# Tuning a helical minibinder against a pentatricopeptide repeat protein

An arginine on a loop stands out at the edge of this otherwise helical site, beside a stretch of hydrophobic side chains bordered by lysines. The target is a pentatricopeptide repeat-containing protein from flowering plants (Mesangiospermae), and the binder is a 63-residue design with two helices.

Target sequence: MEMKGLLPSIVTYNSLLRKLCEAGQMKDANNLLNEMSDKKIEPDNVTCNTLINAYCKIGDMESAWKFRNKMLEGGLVQDQFTYKALIHGFCKTREMDKAKELLFETIS

Starting binder: MKEEIKRLRRAFRSFMREALDLLASTTDPETREFILEMAASATEAYKELMKELEEEEEEEEEQ

Folding the sequences together gives this model.
């Protein structure tokens, strides 16, 4: 019997990702992202912003930046939520010069 | 600690000056709103950071 309405969708995955990220379980979040890829469910801007924001909140700017680059390599375009999370994270981790450079990037 | 705080304050002022300069050079409403939101986000992060550093300084002086 098919469980219609329970089939994994991008909305379902994004909701689960948010819960894992709020719990600080970033390894599990990455595993879920790999599952999405295996099922050929493409991440969208919500997916990527959720992960980038989570990495920024825990201060892991290296992982946030690495994932932001993967987002761009995958053909997604950064939006205002992406930049907001990165700028906030860079400022919080004492890297305000990088936040300033990112601000210029968004305007140019 | 004091030198780090001075450096961070200077860096934050530099960021805000650049944001204001960008606002002065653009008339696009969406771009202006974006700059303002980024400035507000940076300000929030800066306030949180300064509060944490002030608390650390107080703990060191309890001796």
């Amino acid at each position: 019997m098919e469980m219609k309405g329970l089939l994994p969708s991008i909305v379902t995955y994004n909701s689960l990702l948010r819960k894992l990220c709020e719990a600080g379980q970033m390894k599990d979040a990455n595993n879920l992202l790999n599952e999405m890829s295996d099922k050929k469910i493409e991440p969208d801007n919500v997916t990527c912003n959720t992960l980038i924001n989570a990495y920024c909140k825990i201060g892991d700017m290296e992982s946030a930046w690495k994932f932001r680059n993967k987002m761009l390599e995958g053909g997604l375009v950064q939006d205002q939520f992406t930049y907001k999370a990165l700028i906030h994270g860079f400022c919080k981790t004492r890297e305000m010069d990088k936040a300033k450079e990112l601000l210029f990037e968004t305007i140019s | 600690m004091k030198e780090e705080i001075k450096r961070l304050r200077r860096a934050f002022r530099s960021f805000m000056r650049e944001a204001l300069d960008l606002l002065a050079s653009t008339t696009d409403p969406e771009t202006r709103e974006f700059i303002l939101e980024m400035a507000a986000s940076a300000t929030e992060a800066y306030k949180e950071l300064m509060k944490e550093l002030e608390e650390e300084e107080e703990e060191e002086e309890e001796q």

All structures and effects here come from a prediction model, so real binding may differ. Each round mutates the parent, meaning the best design so far.

## Round 1: E61L

E61L leaves predicted binding essentially unchanged, and the parent stays. Position 61 lies near the binder's C-terminus, where neither glutamate nor leucine makes steady contact with the target.

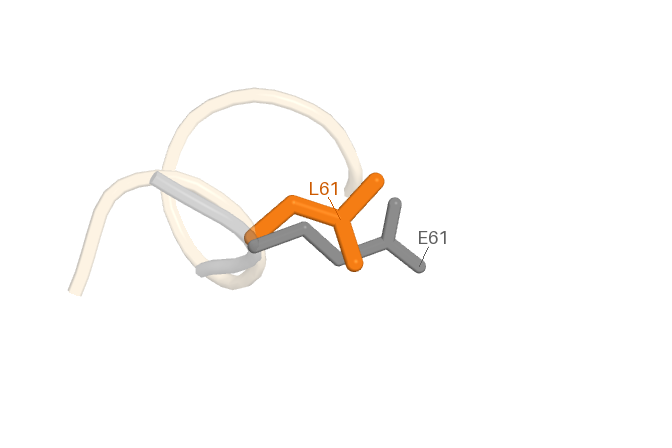
E61L, with no target residue near enough to draw; close-ups show old side chains in gray, new ones in orange and target residues in blue. Here and below, any dashes link polar atoms that lie close in one sampled model; a bond that most other predictions lack is treated as absent in the text.

## Round 2: E18D

With E18D, predicted binding is stronger, and this becomes the parent. On the binder's first helix, Glu18 rests against the target's Lys100 and Phe104. Aspartate keeps the Phe104 contact and forms a salt bridge with Lys100, probably because the shorter side chain places its charge better. Binder Ala19 also picks up target Leu103.

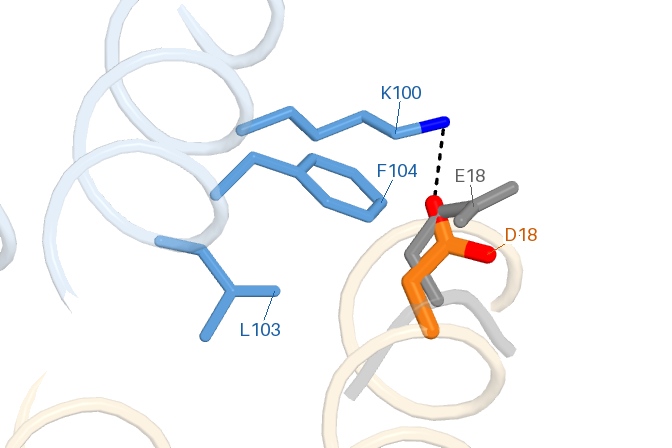
E18D beside target Lys100, Leu103 and Phe104.

## Round 3: E37W+A42L

E37W+A42L is about as likely to bind as the parent, by the model, and is set aside. Both second-helix positions originally just graze the target. Trp37 now lies against its Gln80, Tyr83 and Lys84, and Leu42 against Ile87, Cys91 and Met96. However, binder Met38 loses Tyr83 and Thr106, and Phe15 loses Ile87, so the added bulk may simply trade old contacts for new.

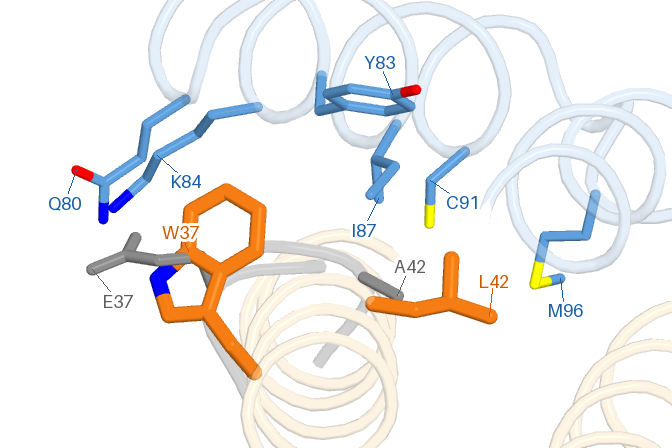
E37W+A42L with target Gln80, Tyr83, Lys84, Ile87, Cys91 and Met96.

## Round 4: L22I+F34L

L22I+F34L strengthens predicted binding, and both mutations carry forward. Ile22 covers the same hydrophobic target patch as leucine: Leu103, Phe104 and Ile107. Leu34 retains phenylalanine's contacts with Gln80 and Thr106 and adds Tyr83. Nearby, binder Ile35 reaches Leu103 and Met38 reaches Leu102. This suggests a snugger fit, though the round cannot separate the two mutations.

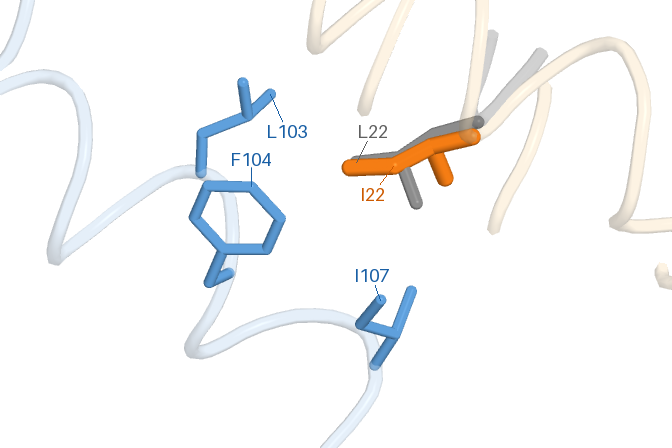
L22I against target Leu103, Phe104 and Ile107.

## Round 5: M38I+A42V

M38I+A42V is far less likely to bind, by the model, and is dropped. Binder Met38 spans the target's Tyr83, Ile87, Leu102, Leu103 and Thr106, whereas the shorter, branched isoleucine holds only Ile87. Val42, like alanine, only brushes the surface. Losing methionine's reach is the likely cause, although both changed together.

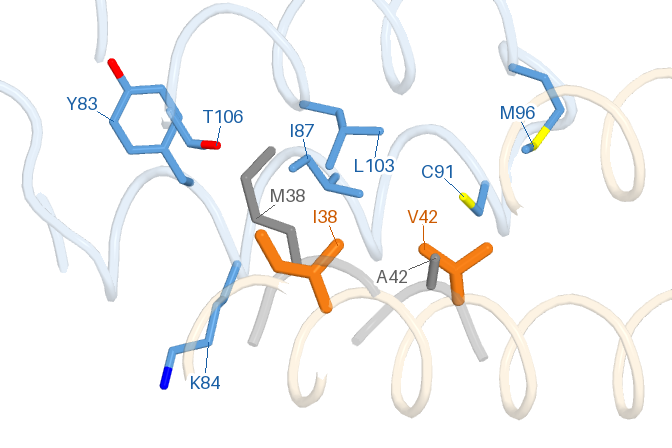
M38I+A42V among target Tyr83, Ile87, Cys91, Leu103 and Thr106.

## Round 6: L20A+M38L

Predicted binding weakens with L20A+M38L, so the parent stands. Binder position 20 has no steady target contact either way. Leu38 touches the target's Tyr83, Lys84 and Ile87 but gives up Leu102, Leu103 and Thr106. Again, a branched residue seems unable to replace the long, flexible methionine, though Ala20 could also affect the binder's fold.

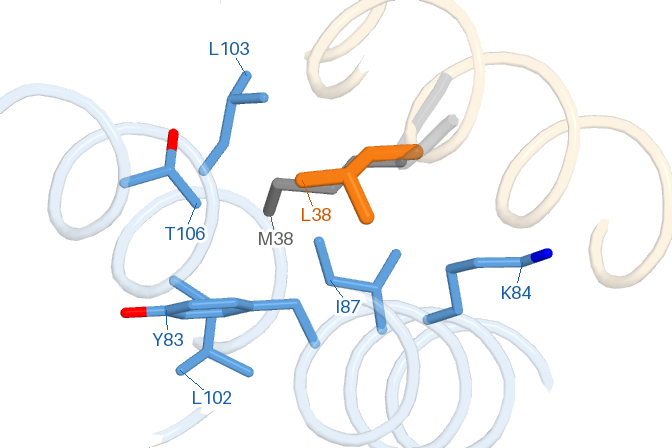
M38L with target Tyr83, Lys84, Ile87, Leu102, Leu103 and Thr106.

## Round 7: L8Q+A42V

L8Q+A42V makes no real difference to predicted binding and is not kept. Gln8 lies along the target's Arg94 as leucine does, and Val42 now settles against Ile87. Valine is tolerated here, which points further to M38I as the problem in round 5.

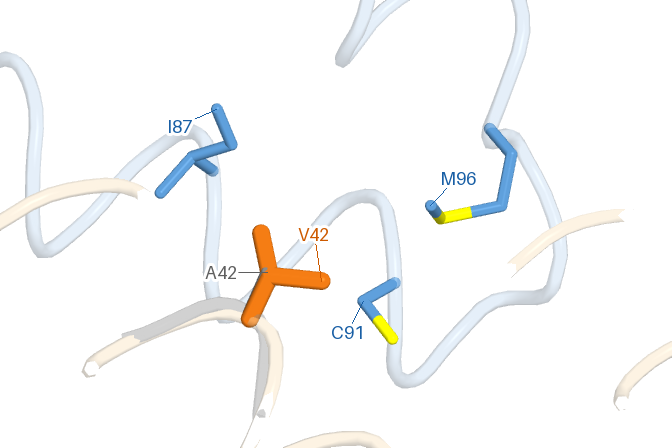
A42V near target Ile87, Cys91 and Met96.

## Round 8: E4D+A42D

E4D+A42D makes predicted binding much weaker and is discarded. The model cannot place this binder with confidence, so its contacts are unknown. In the parent, Glu4 forms a salt bridge with target Arg94, and Ala42 faces Ile87 and Cys91. Aspartate might be too short for that bridge at position 4, costly to bury at position 42, or both.

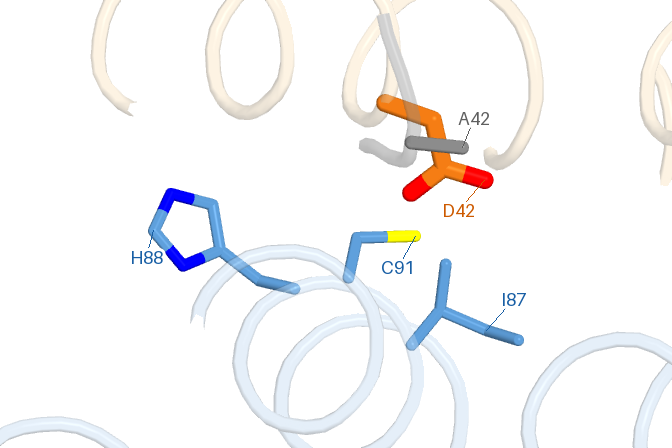
A42D, with the variant laid onto the parent's pose, near target Ile87, His88 and Cys91.

## Round 9: L34F

Restoring phenylalanine with L34F leaves predicted binding level, and Leu34 stays. The ring keeps the target's Gln80 and Tyr83 and swaps Thr106 for Asp79. Since either residue serves, L22I may have mattered more in round 4.

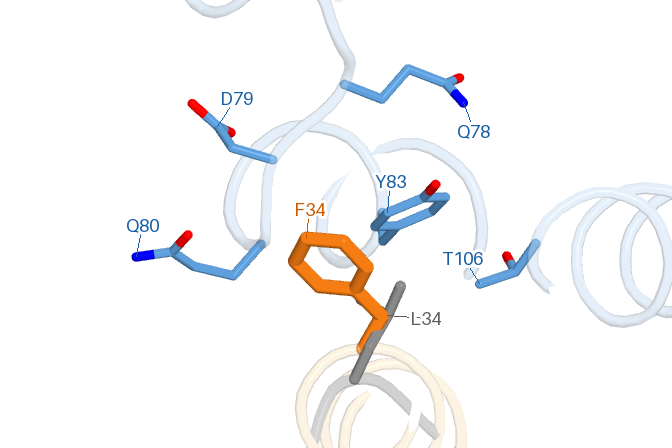
L34F with target Asp79, Gln80, Tyr83 and Thr106.

## Round 10: E44T+L53Y

By the model, E44T+L53Y is much less likely to bind, and the parent is retained. Thr44 touches target His88 as glutamate does, while Tyr53 makes a hydrogen bond to Arg94, which leucine only skims. These contacts do not explain the drop. Threonine's poorer helix propensity is one possibility.

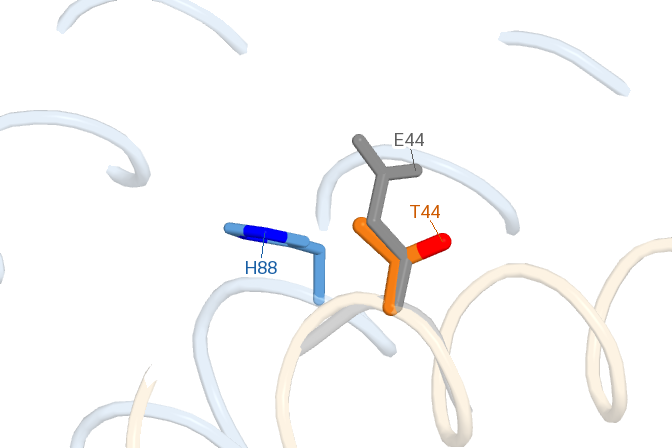
E44T next to target His88.

## Round 11: L8Q+E57L

L8Q+E57L is more likely to bind, by the model, and becomes the parent. Gln8 preserves leucine's contact with target Arg94, and position 57 has no steady contact before or after. Elsewhere, binder Glu48 gains contact with Lys92 and Leu49 with Arg94. L8Q brings no gain alongside A42V, so Leu57 may help indirectly, but neither mutation is tested alone.

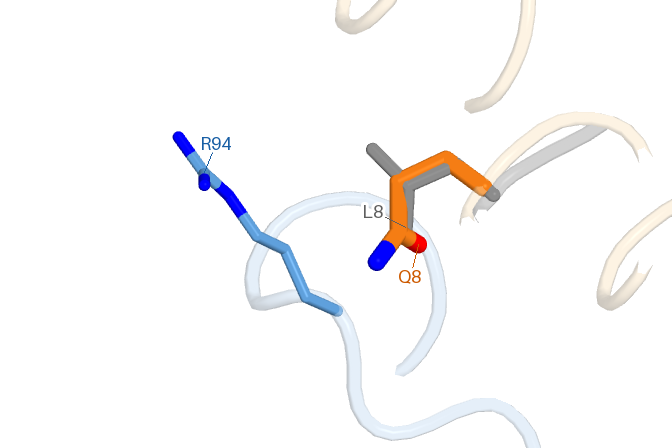
L8Q alongside target Arg94.

## Round 12: F12I+A45L

Predicted binding falls sharply with F12I+A45L, and neither is kept. Ile12 meets target Met96 more fully than phenylalanine does. Ala45 sits against His88 and Lys92, but leucine lands on Cys91, Arg94 and Met96 instead, and binder Glu4 loses its salt bridge to Arg94. The larger residue at 45 may be pushing the binder out of position.

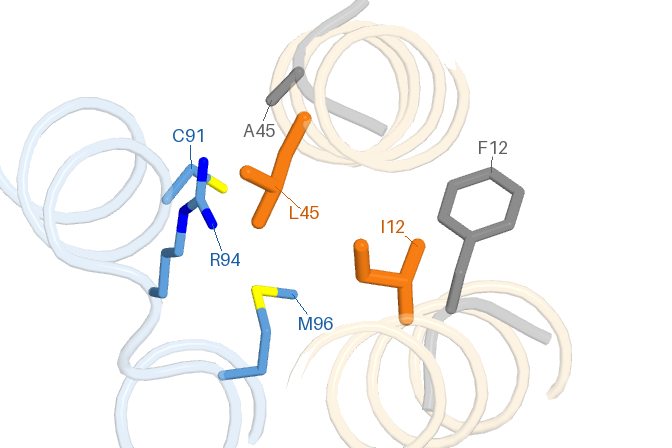
F12I+A45L, with the old binder laid onto the new pose, near target Cys91, Arg94 and Met96.

## Round 13: L49D

L49D gives weaker predicted binding and is passed over. Aspartate keeps leucine's contact with target Arg94 and even adds a salt bridge. That bridge may not repay the cost of replacing a hydrophobic, helix-favoring residue with a charged one that suits helices poorly.

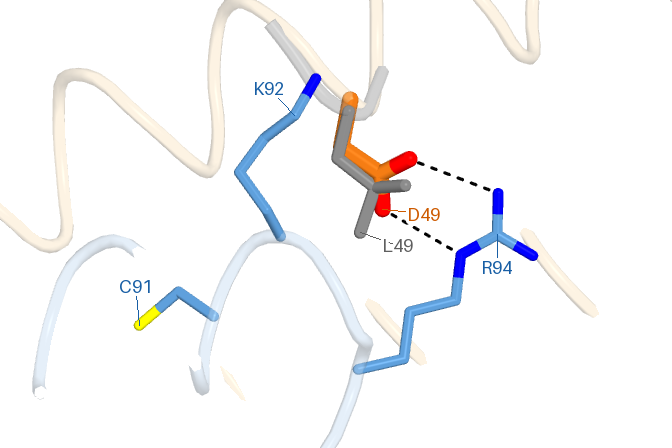
L49D with target Cys91, Lys92 and Arg94.

## Round 14: I22T

With I22T, predicted binding holds roughly steady, and Ile22 stays. The smaller, more polar threonine keeps target Ile107 but loses Leu103 and Phe104. Full coverage of that patch from this position appears dispensable, so contact area alone is unlikely to explain round 4.

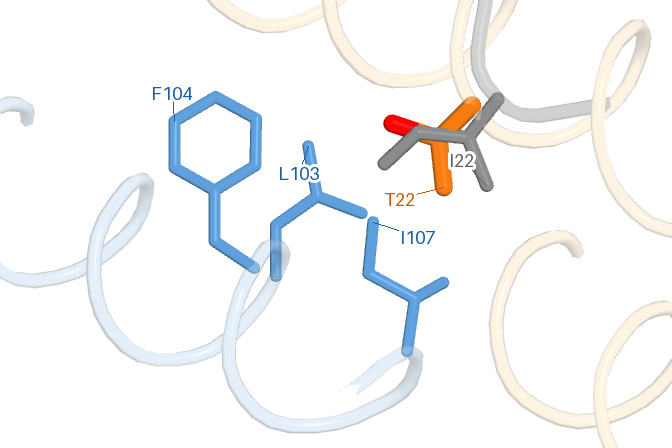
I22T facing target Leu103, Phe104 and Ile107.

## Round 15: E44D+E48D

E44D+E48D is neither more nor less likely to bind, by the model, so the parent remains. Asp44 turns a packing contact with target His88 into a hydrogen bond. Asp48 loses glutamate's hydrogen bond to His88 and salt bridge to Lys92. Either the changes offset each other or these polar links contribute little.

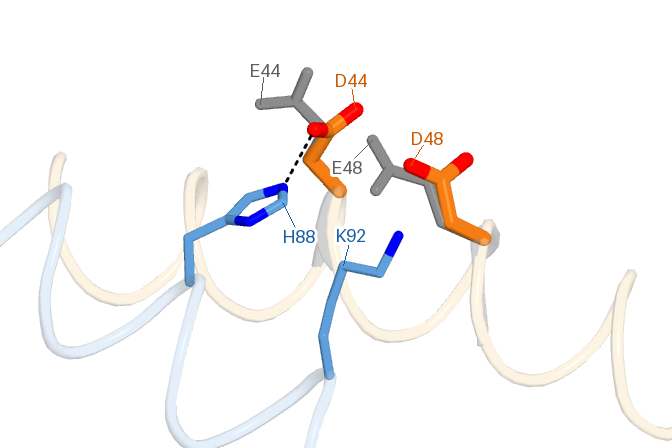
E44D+E48D near target His88 and Lys92.

## Round 16: A45Q

A45Q alone makes predicted binding far weaker and is left behind. The model finds no reliable placement for the binder. Ala45 fits closely against target His88 and Lys92, and glutamine probably has no room. Together with the leucine in round 12, this suggests a size limit regardless of polarity.

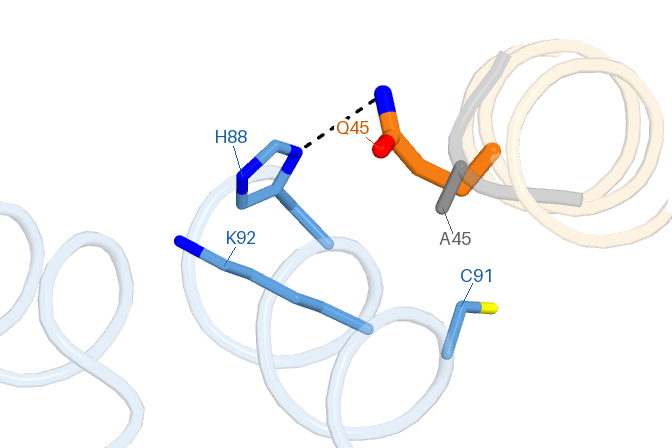
A45Q with target His88, Cys91 and Lys92.

## Round 17: S41W

Predicted binding is much the same with S41W, which is not carried forward. Ser41 touches target Lys84 and Ile87 and forms a hydrogen bond to the Lys84 backbone. Tryptophan gives up that bond and Ile87 to lie across Gln80, Tyr83 and Lys84. As with Trp37, a large ring seems to fit here without net benefit.

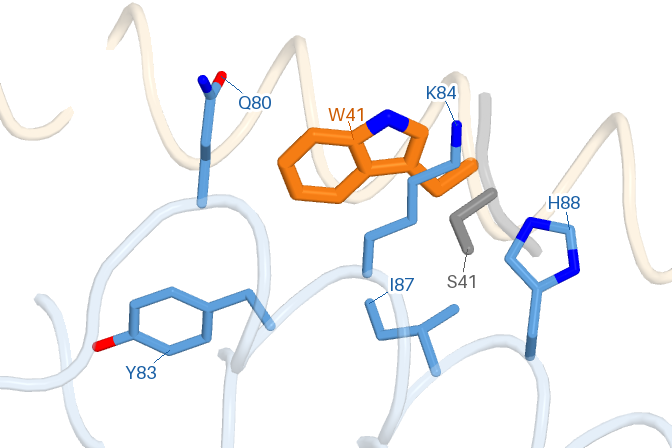
S41W with target Gln80, Tyr83, Lys84, Ile87 and His88.

## Round 18: A19S+L34Y

A19S+L34Y produces no clear change in predicted binding, and the parent stays. Ser19 loosens alanine's contact with target Leu103. Tyr34 behaves like phenylalanine, keeping Gln80 and Tyr83 while exchanging Thr106 for Asp79, another sign that this position is permissive.

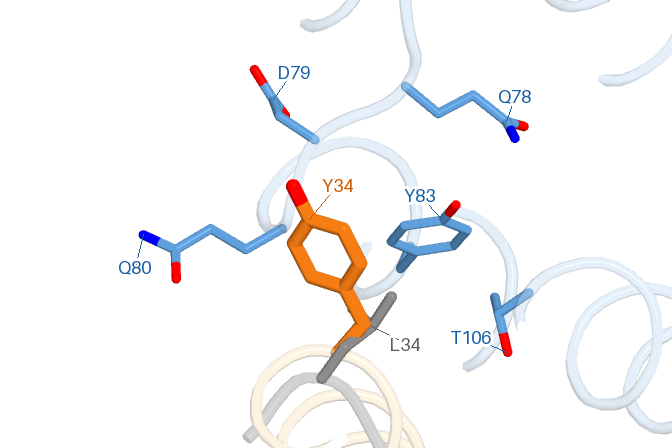
L34Y with target Asp79, Gln80, Tyr83 and Thr106.

## What this target wants from a binder

The best design is the round 11 variant, carrying L8Q+E18D+L22I+F34L+E57L. Its predicted binding is far stronger than the starting design's, and its interface is modelled confidently.

Final binder: MKEEIKRQRRAFRSFMRDALDILASTTDPETRELILEMAASATEAYKELMKELEEELEEEEEQ

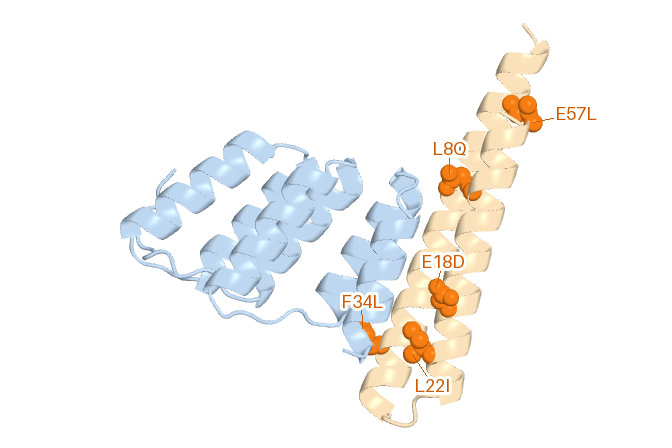
The final complex, with the target in pale blue, the binder in pale orange and side chains that differ from the start as orange spheres.

The predictions favor a hydrophobic center around the target's Ile87 and Leu103. Binder Met38 reaches across it, and both variants with a branched replacement fare worse. Phe15, never mutated, covers the neighboring surface toward Met96. At binder position 45, facing His88 and Lys92, the model prefers alanine to anything larger that was tried.

Around that center, the best-supported gain is aspartate at binder position 18, paired with target Lys100. Near the target's Arg94, the predictions favor keeping Leu49, and the best design also retains Glu4 and places Gln8 there. There is more freedom at binder positions 22 (isoleucine or threonine), 34 (leucine or an aromatic) and 41 (serine or tryptophan), while 42 accepts alanine, valine or leucine.

The predictions argue against bulk at 45, branching at 38, aspartate at 49 and the pairs E4D+A42D and E44T+L53Y. An extra salt bridge or hydrogen bond is not enough by itself to improve predicted binding.